# Tuning a helical minibinder against interleukin-1

The starting design is a 63-residue minibinder whose two helices, joined by a loop, lie across interleukin-1 from a marsupial (Metatheria).

Target sequence: MDSEKSKQLSRDIVSIIHLKDTNQQVLILQDNILIASPHSDYVTPVTFASLPCRDIENLAIDKGSPIYLGIDGKELCLCCEESEGEPTLKLKEKNVWKLYQSKDAEKPFVFYQDQNGSMSSLESAAYPGWFICTSSERNRPLRMTQQKEPNCNTSFYLSQ

Starting binder: PTLDELIELTTGQTELFIYNANLLRDKGGEYSEDTKRKIRNKMPMYGDEIEKLIRAIIKKLNQ

Co-folded model of the target and the binder:
Amino acid sequence: MDSEKSKQLSRDIVSIIHLKDTNQQVLILQDNILIASPHSDYVTPVTFASLPCRDIENLAIDKGSPIYLGIDGKELCLCCEESEGEPTLKLKEKNVWKLYQSKDAEKPFVFYQDQNGSMSSLESAAYPGWFICTSSERNRPLRMTQQKEPNCNTSFYLSQ
Amino acid sequence: PTLDELIELTTGQTELFIYNANLLRDKGGEYSEDTKRKIRNKMPMYGDEIEKLIRAIIKKLNQ
Repeated sequence: MDSEKSKQLSRDIVSIIHLKDTNQQVLILQDNILIASPHSDYVTPVTFASLPCRDIENLAIDKGSPIYLGIDGKELCLCCEESEGEPTLKLKEKNVWKLYQSKDAEKPFVFYQDQNGSMSSLESAAYPGWFICTSSERNRPLRMTQQKEPNCNTSFYLSQ
Repeated sequence: PTLDELIELTTGQTELFIYNANLLRDKGGEYSEDTKRKIRNKMPMYGDEIEKLIRAIIKKLNQ
């Protein structure tokens, strides 16, 4: 009773969210890489802990809400940083609660969530114009993109 | 979460909410309609989180 009640309280307080793209793909964690995959009974979709970035004075006011995204139950956060000359999405060892407590934004970990109706886009704060996306092809890694293309989906349902 | 953590979360969400409200009050006349819309659209998310956190604090204090 107390253990289950404590877990439910924690989930009610921290915004625990599910991510789905517009092609009904969910995210699964394989070898420290997030893979967009069609939902099935044999996969367990990843959930995220979402916390705001509090350093709003140093962030854009005309973009979405600045957030940090941690993997629920793990010490891993989504991060956009340069790799081989290009902004690249990575999971890095980081405590999302410590990111929240920091007075200064760690911009590679900050994404602007711009909500339009039931869907949101997620833009990198460190690399303006770069968005989290899934491929229209199944079972491909979650990645960053600079352009809106038919085979690259940047719209997500973020739901509790 | 501990009571201290709940209070810290509530404080942070409240700061974010008020910051955006002050932007609209103090500088709204300088912003485009699109920028004002972006600022306003963030505030319900903060408000919803504040409400959840206050309820959690009350529940914890009653135990």

All structures and outcomes here are computed, so verdicts on binding describe the predicted interface and have never been checked by experiment.

At one end of the site, binder L9 rests against target W97 and Y100, while binder L6 and L53 cover target I13. The first helix runs past target R54, which forms salt bridges with binder E8 and E15, and on toward target I56 and I61. The second helix returns along the target's I61 to S65 stretch, holding its backbone through binder K42.

Each step makes one or more swaps in the parent sequence, meaning the best design so far.

## Step 1: K38E

Binder K38, in the second helix, lies against target D62 and forms a salt bridge with target D114. The predicted binding outlook for K38E is strongly negative, and the swap is dropped. The variant cannot be placed on the target with confidence. The likely reason is repulsion, since a carboxylate now faces the aspartates that the lysine complemented.

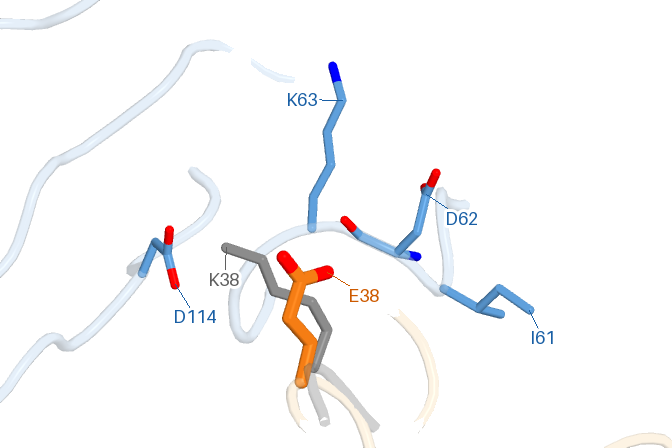
K38E laid onto the parent's pose, with the old side chain in gray, the new one in orange and target I61, D62, K63 and D114 in blue. In every panel, a dashed line is a polar contact in that particular model; only those that persist from model to model count as bonds in the text.

## Step 2: L23I

Binder L23, in the first helix, leans on target I61. The L23I variant is predicted to bind better and becomes the parent sequence. The isoleucine only grazes I61, so the local contact does not explain the gain. Elsewhere, binder Q13 picks up hydrogen bonding and packing with target Y100, while binder E8, K38 and K42 give up some contact. The β-branched side chain may subtly reseat the helix.

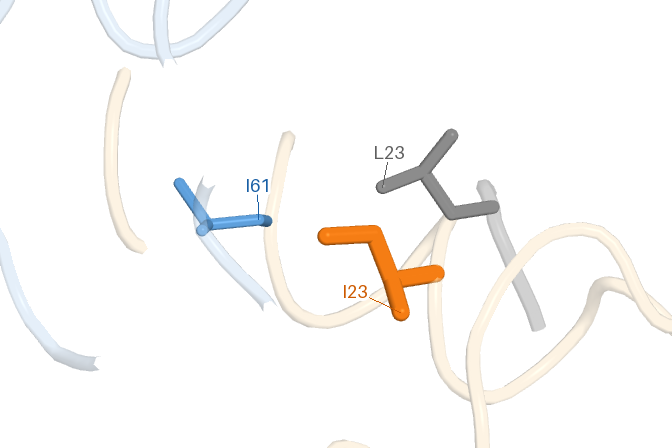
L23I beside target I61.

## Step 3: K52R

Binder K52 reaches target Q160 in the starting model but has no steady partner in the current parent. In the predictions, K52R appears to boost binding, and it is carried forward. The arginine hydrogen bonds to the backbone of target D12, plausibly because its longer side chain and broad guanidinium group reach a carbonyl more readily than lysine does.

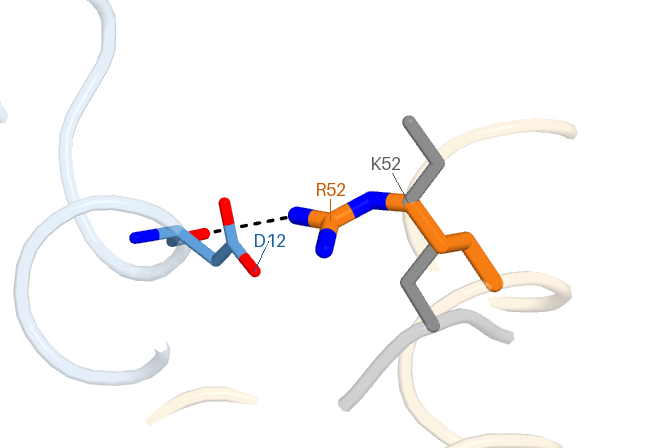
K52R beside target D12.

## Step 4: G12S and L16N

In the first helix, binder G12 just brushes target R54 and Y100, and binder L16 lies over target P52, R54 and I56. Together, G12S and L16N are a predicted improvement on the parent sequence, and both are kept.

The serine sits against R54 and hydrogen bonds to it, while the asparagine bonds to the R54 backbone and still touches I56. The pose also shifts: binder P1 moves from target S10 and I13 to S6 and W97, and binder E5 leaves W97 for a hydrogen bond with target Q101. Polar partners seem to suit the surroundings of R54, though neither swap can take the credit alone.

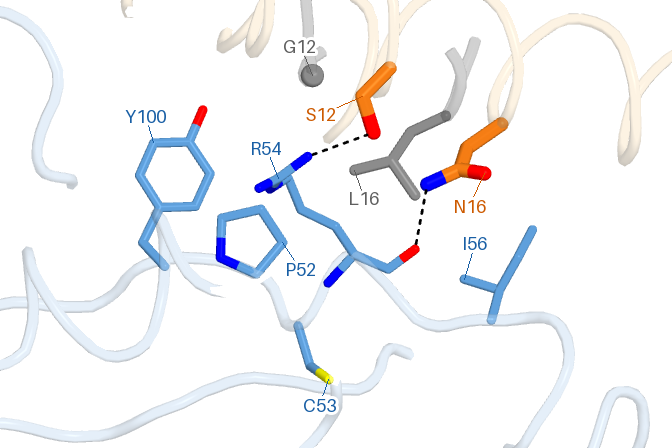
G12S and L16N with target P52, C53, R54, I56 and Y100.

## Step 5: A56E

Binder A56, late in the second helix, sets its methyl group against target I13. Predicted binding under A56E is severely impaired, so the alanine stays. No reliable pose emerges, probably because a larger, charged side chain has neither room nor enough water at this close hydrophobic contact. Nearby target D12 may add repulsion.

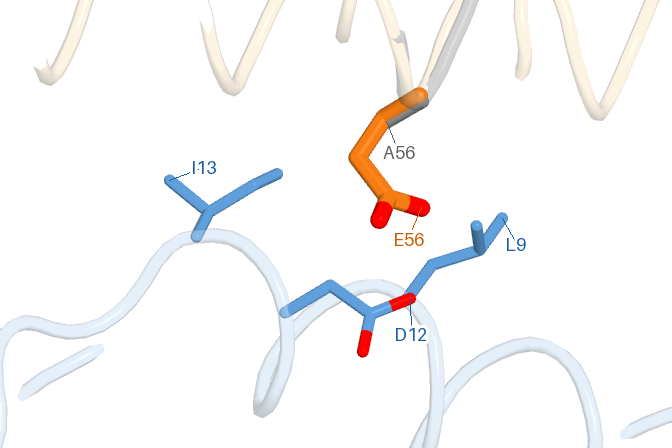
A56E laid onto the parent's pose, with target L9, D12 and I13.

## Step 6: I23V

In the current parent, binder I23 sits against target I61. The computed outlook for I23V is neutral, and the parent keeps isoleucine. Valine makes the same contact, suggesting that the extra carbon of isoleucine matters little here.

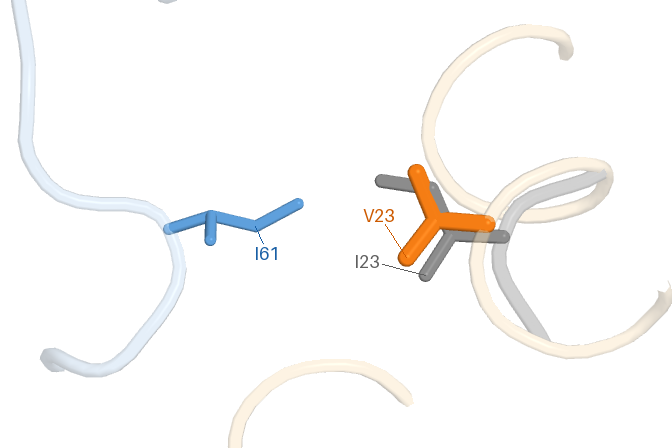
I23V beside target I61.

## Step 7: L9K and Y46H

Binder L9 nestles among target R54, W97 and Y100, whereas binder Y46 only skims target I56. The variant with L9K and Y46H is expected to bind far worse and is set aside. It has no dependable pose to inspect. I suspect the lysine, which brings a positive charge into an aromatic patch beside an arginine, but the histidine could also contribute.

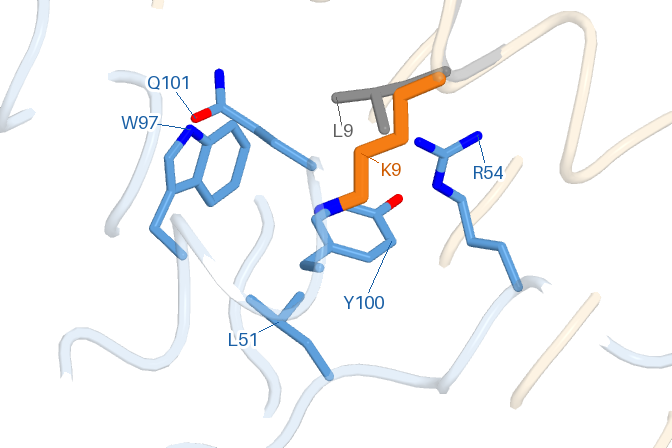
L9K laid onto the parent's pose, with target R54, W97, Y100 and their neighbors.

## Step 8: N41G and E49Q

In the second helix, binder N41 hydrogen bonds to the backbone of target Q115, while binder E49 touches target P52 and hydrogen bonds to target Y100. As modelled, N41G with E49Q appears to strengthen binding, and both join the parent sequence.

The glycine makes only glancing contact with target S65. The glutamine keeps the glutamate's contacts and adds a hydrogen bond to the backbone of target I13, which makes sense because an amide can donate to a carbonyl and a carboxylate cannot. Binder R52 moves from the I13 backbone to that of target D12 and V14, and binder E8 gains a salt bridge with target K103. This network is an appealing explanation, but the glycine's share is unknown.

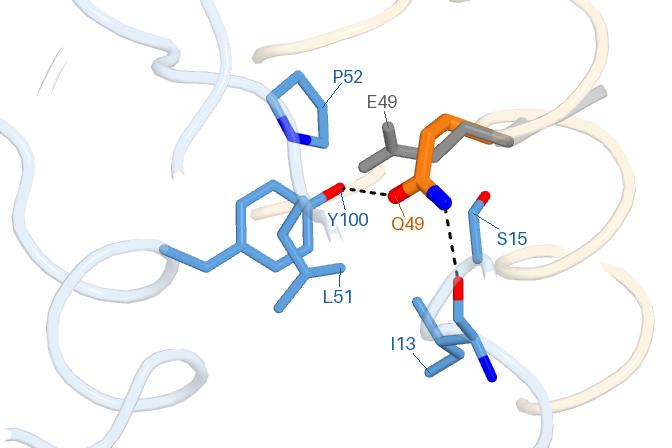
E49Q with target I13, S15, L51, P52 and Y100.

## Step 9: R52K

Binder R52 now lies along target I13, hydrogen bonding to target Q160 and to the backbone of target D12 and V14. The reversal R52K brings no real predicted change, and arginine stays. Lysine keeps the I13 contact and finds a hydrogen bond with target S15. Arginine's earlier advantage seems to depend on context, perhaps fading now that binder Q49 also holds this stretch of backbone.

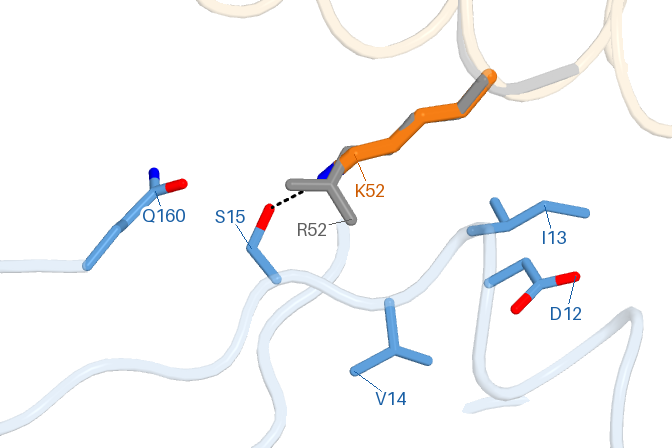
R52K with target D12, I13, V14, S15 and Q160.

## Step 10: L9R and R37L

Binder L9 occupies the patch formed by target R54, W97 and Y100. Binder R37 forms a salt bridge with target D114, bonds to the backbone of target Q115 and touches target N116. The predicted outlook for L9R with R37L is sharply negative, and neither is kept.

The model finds no convincing placement. Either swap could be responsible, since one puts a charge on a largely hydrophobic patch and the other removes a charge pair.

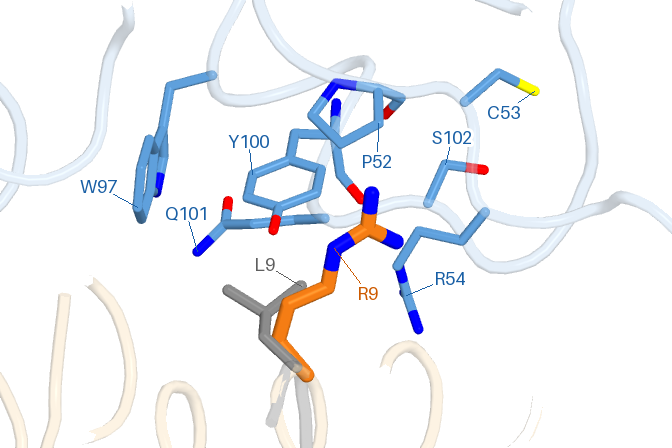
L9R laid onto the parent's pose, with target R54, W97, Y100 and surrounding residues.

## Step 11: L9E and Y31V

Binder L9 again starts against target R54, W97 and Y100, and binder Y31, in the connecting loop, touches target I61. The variant carrying L9E and Y31V is predicted to bind much worse, so the parent stands.

This time there is a pose to read. The glutamate forms a salt bridge with R54 and contacts target W97, Y100 and Q101, while the valine has no steady partner. Binder E8 loses its bridge to target K103, and binder S12 and N16 lose contacts with R54. The new charge pair apparently cannot repay these losses. Position 9 seems to prefer leucine to either charge, although each test includes a second swap.

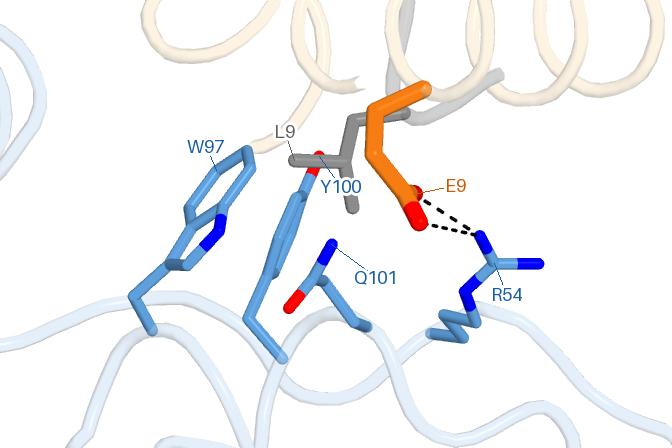
L9E with target R54, W97, Y100 and Q101.

## Step 12: E8F and K60Q

Binder E8 pairs with target K103, and binder K60 rests against target M1. By the computation, E8F with K60Q appears to compromise binding badly, and both are discarded. No trustworthy pose remains. The loss of the salt bridge, the bulk of a ring among polar residues or the change at position 60 might each play a part.

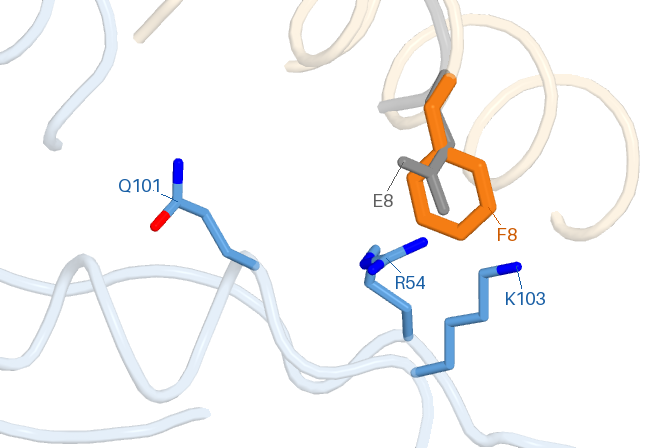
E8F laid onto the parent's pose, with target R54, Q101 and K103.

## Step 13: N16K

Binder N16 hydrogen bonds to the backbone of target R54 and touches target I56. N16K comes out level with the parent sequence in predicted binding and is not adopted. Lysine preserves both interactions and also lies along R54, with some packing gained and lost elsewhere. A hydrogen bond donor that reaches the backbone may matter more here than its exact shape.

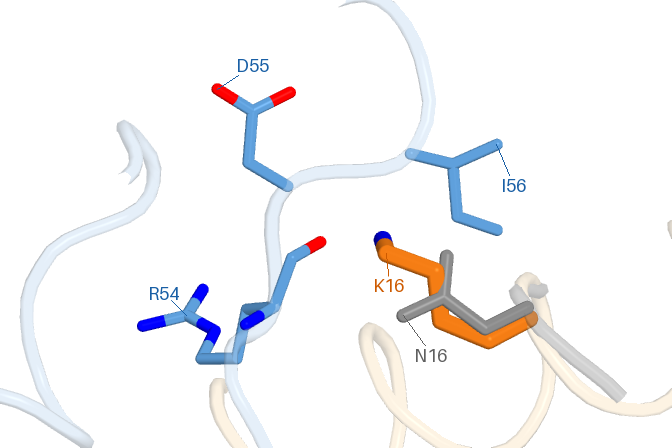
N16K with target R54, D55 and I56.

## Step 14: E8I and Q63G

Binder E8 holds its salt bridge to target K103, and the binder's terminal Q63 lightly brushes target K5 and L9. Modelled binding under E8I and Q63G is preserved, and the parent is unchanged. The isoleucine just reaches target R54, and the glycine just reaches K5. The salt bridge therefore looks dispensable, making its loss alone a poor explanation for step 12.

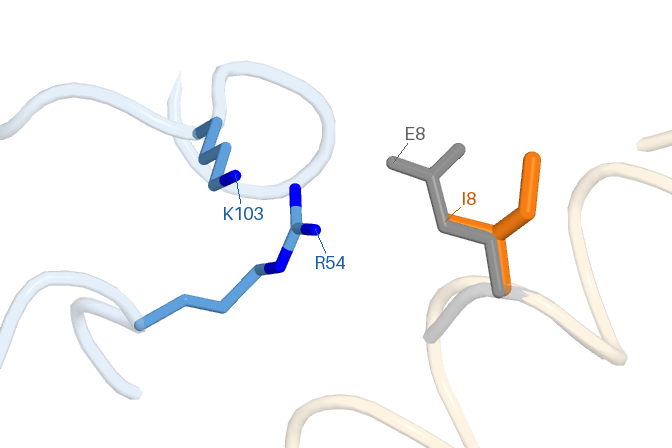
E8I with target R54 and K103.

## Step 15: E8Y and N16S

Binder E8 pairs with target K103, while binder N16 engages target I56 and the backbone of target R54. The computed outlook for E8Y with N16S is strongly negative, and the pair is dropped. The binder's placement becomes uncertain. Both aromatic swaps at position 8 accompany large setbacks where isoleucine does not, so a ring may fit poorly. Serine may also be too short to reach the R54 backbone.

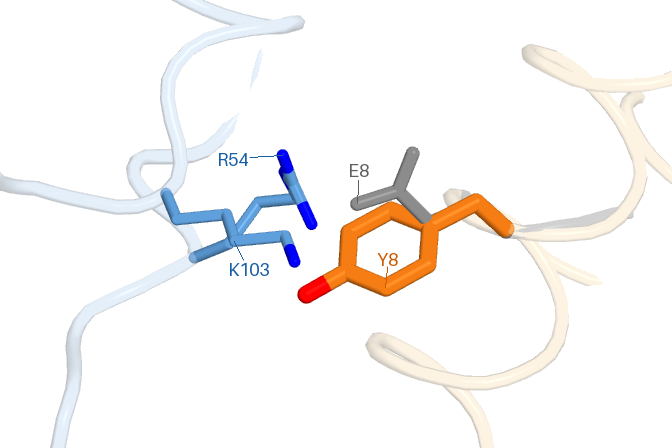
E8Y laid onto the parent's pose, with target R54 and K103.

## Step 16: P1M

Binder P1 touches target S6, L9 and W97. The P1M variant is predicted to bind about equally well, and proline stays. Methionine lies against target W97 and Q101, while binder E5 loses its bond to Q101 and binder L9 loses touch with W97. The new packing may roughly offset what it displaces.

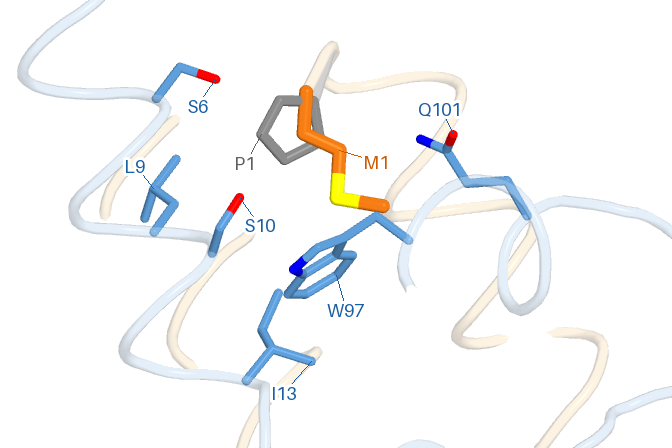
P1M with target S6, L9, S10, I13, W97 and Q101.

## Step 17: T35N

Binder T35, early in the second helix, sits against target D62. In the predictions T35N appears neutral, and it is not carried forward. Asparagine adds a hydrogen bond to D62, but binder K38 and K42 lose their bonds to the backbone of target D62 and K63, respectively. It looks like an even trade along this target loop.

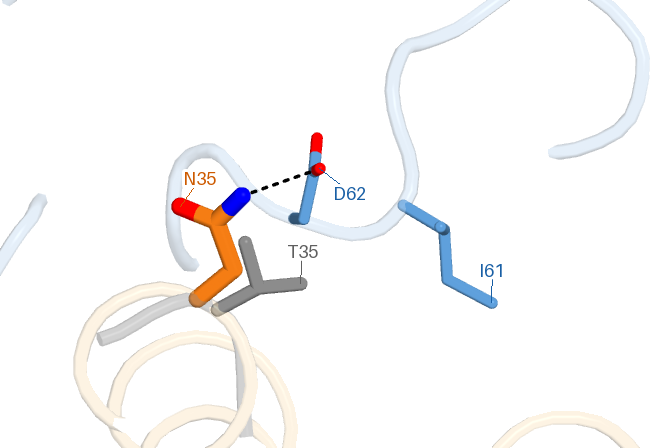
T35N with target I61 and D62.

## Step 18: N20E and Y31I

Binder N20 makes faint contact with target I56 and I61, and binder Y31 leans on I61. N20E with Y31I represents no appreciable predicted change, so the parent sequence stands. The glutamate settles against both target isoleucines, presumably through its methylenes, while binder I31 has no steady contact. The tyrosine thus seems replaceable, which points more toward L9E as the trouble in step 11.

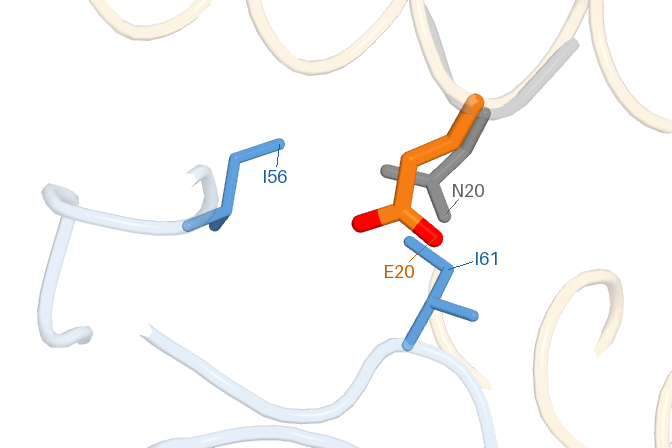
N20E with target I56 and I61.

## The final design

The best design is the one from step 8, carrying G12S, L16N, L23I, N41G, E49Q and K52R. It is predicted to bind far better than the start, and its interface is modelled with confidence.

Final binder: PTLDELIELTTSQTENFIYNANILRDKGGEYSEDTKRKIRGKMPMYGDQIERLIRAIIKKLNQ

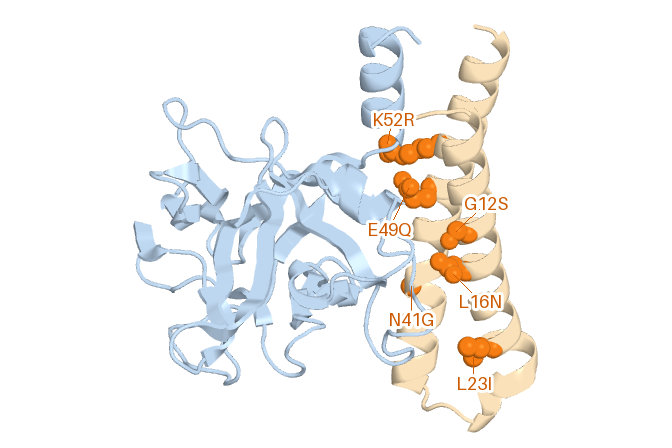
The whole final complex, with the target in pale blue, the binder in pale orange and the side chains that differ from the start as orange spheres.

## What this target wants from a binder

The predictions favor nonpolar side chains at the target's hydrophobic patches: leucine at binder position 9 against target W97 and Y100, a small residue such as alanine at 56 against target I13, and isoleucine or valine at 23 beside target I61.

Around these patches they favor hydrogen bond donors, especially those reaching the target's backbone. Binder S12 and either asparagine or lysine at 16 engage target R54, while binder Q49 and either arginine or lysine at 52 engage the target's D12 to S15 stretch. Near target D62 and D114 the favored binder surface is positive, with K38 best supported and R37 and K42 alongside it.

The clearest things to avoid are acidic residues at binder positions 38 and 56. Charge at 9, aromatic rings at 8 and removal of binder R37 also look risky, though that evidence comes from paired swaps. Binder positions 1, 20, 31, 35 and 63 show room for variation, but an added contact there need not improve predicted binding, since it can come at the expense of others nearby.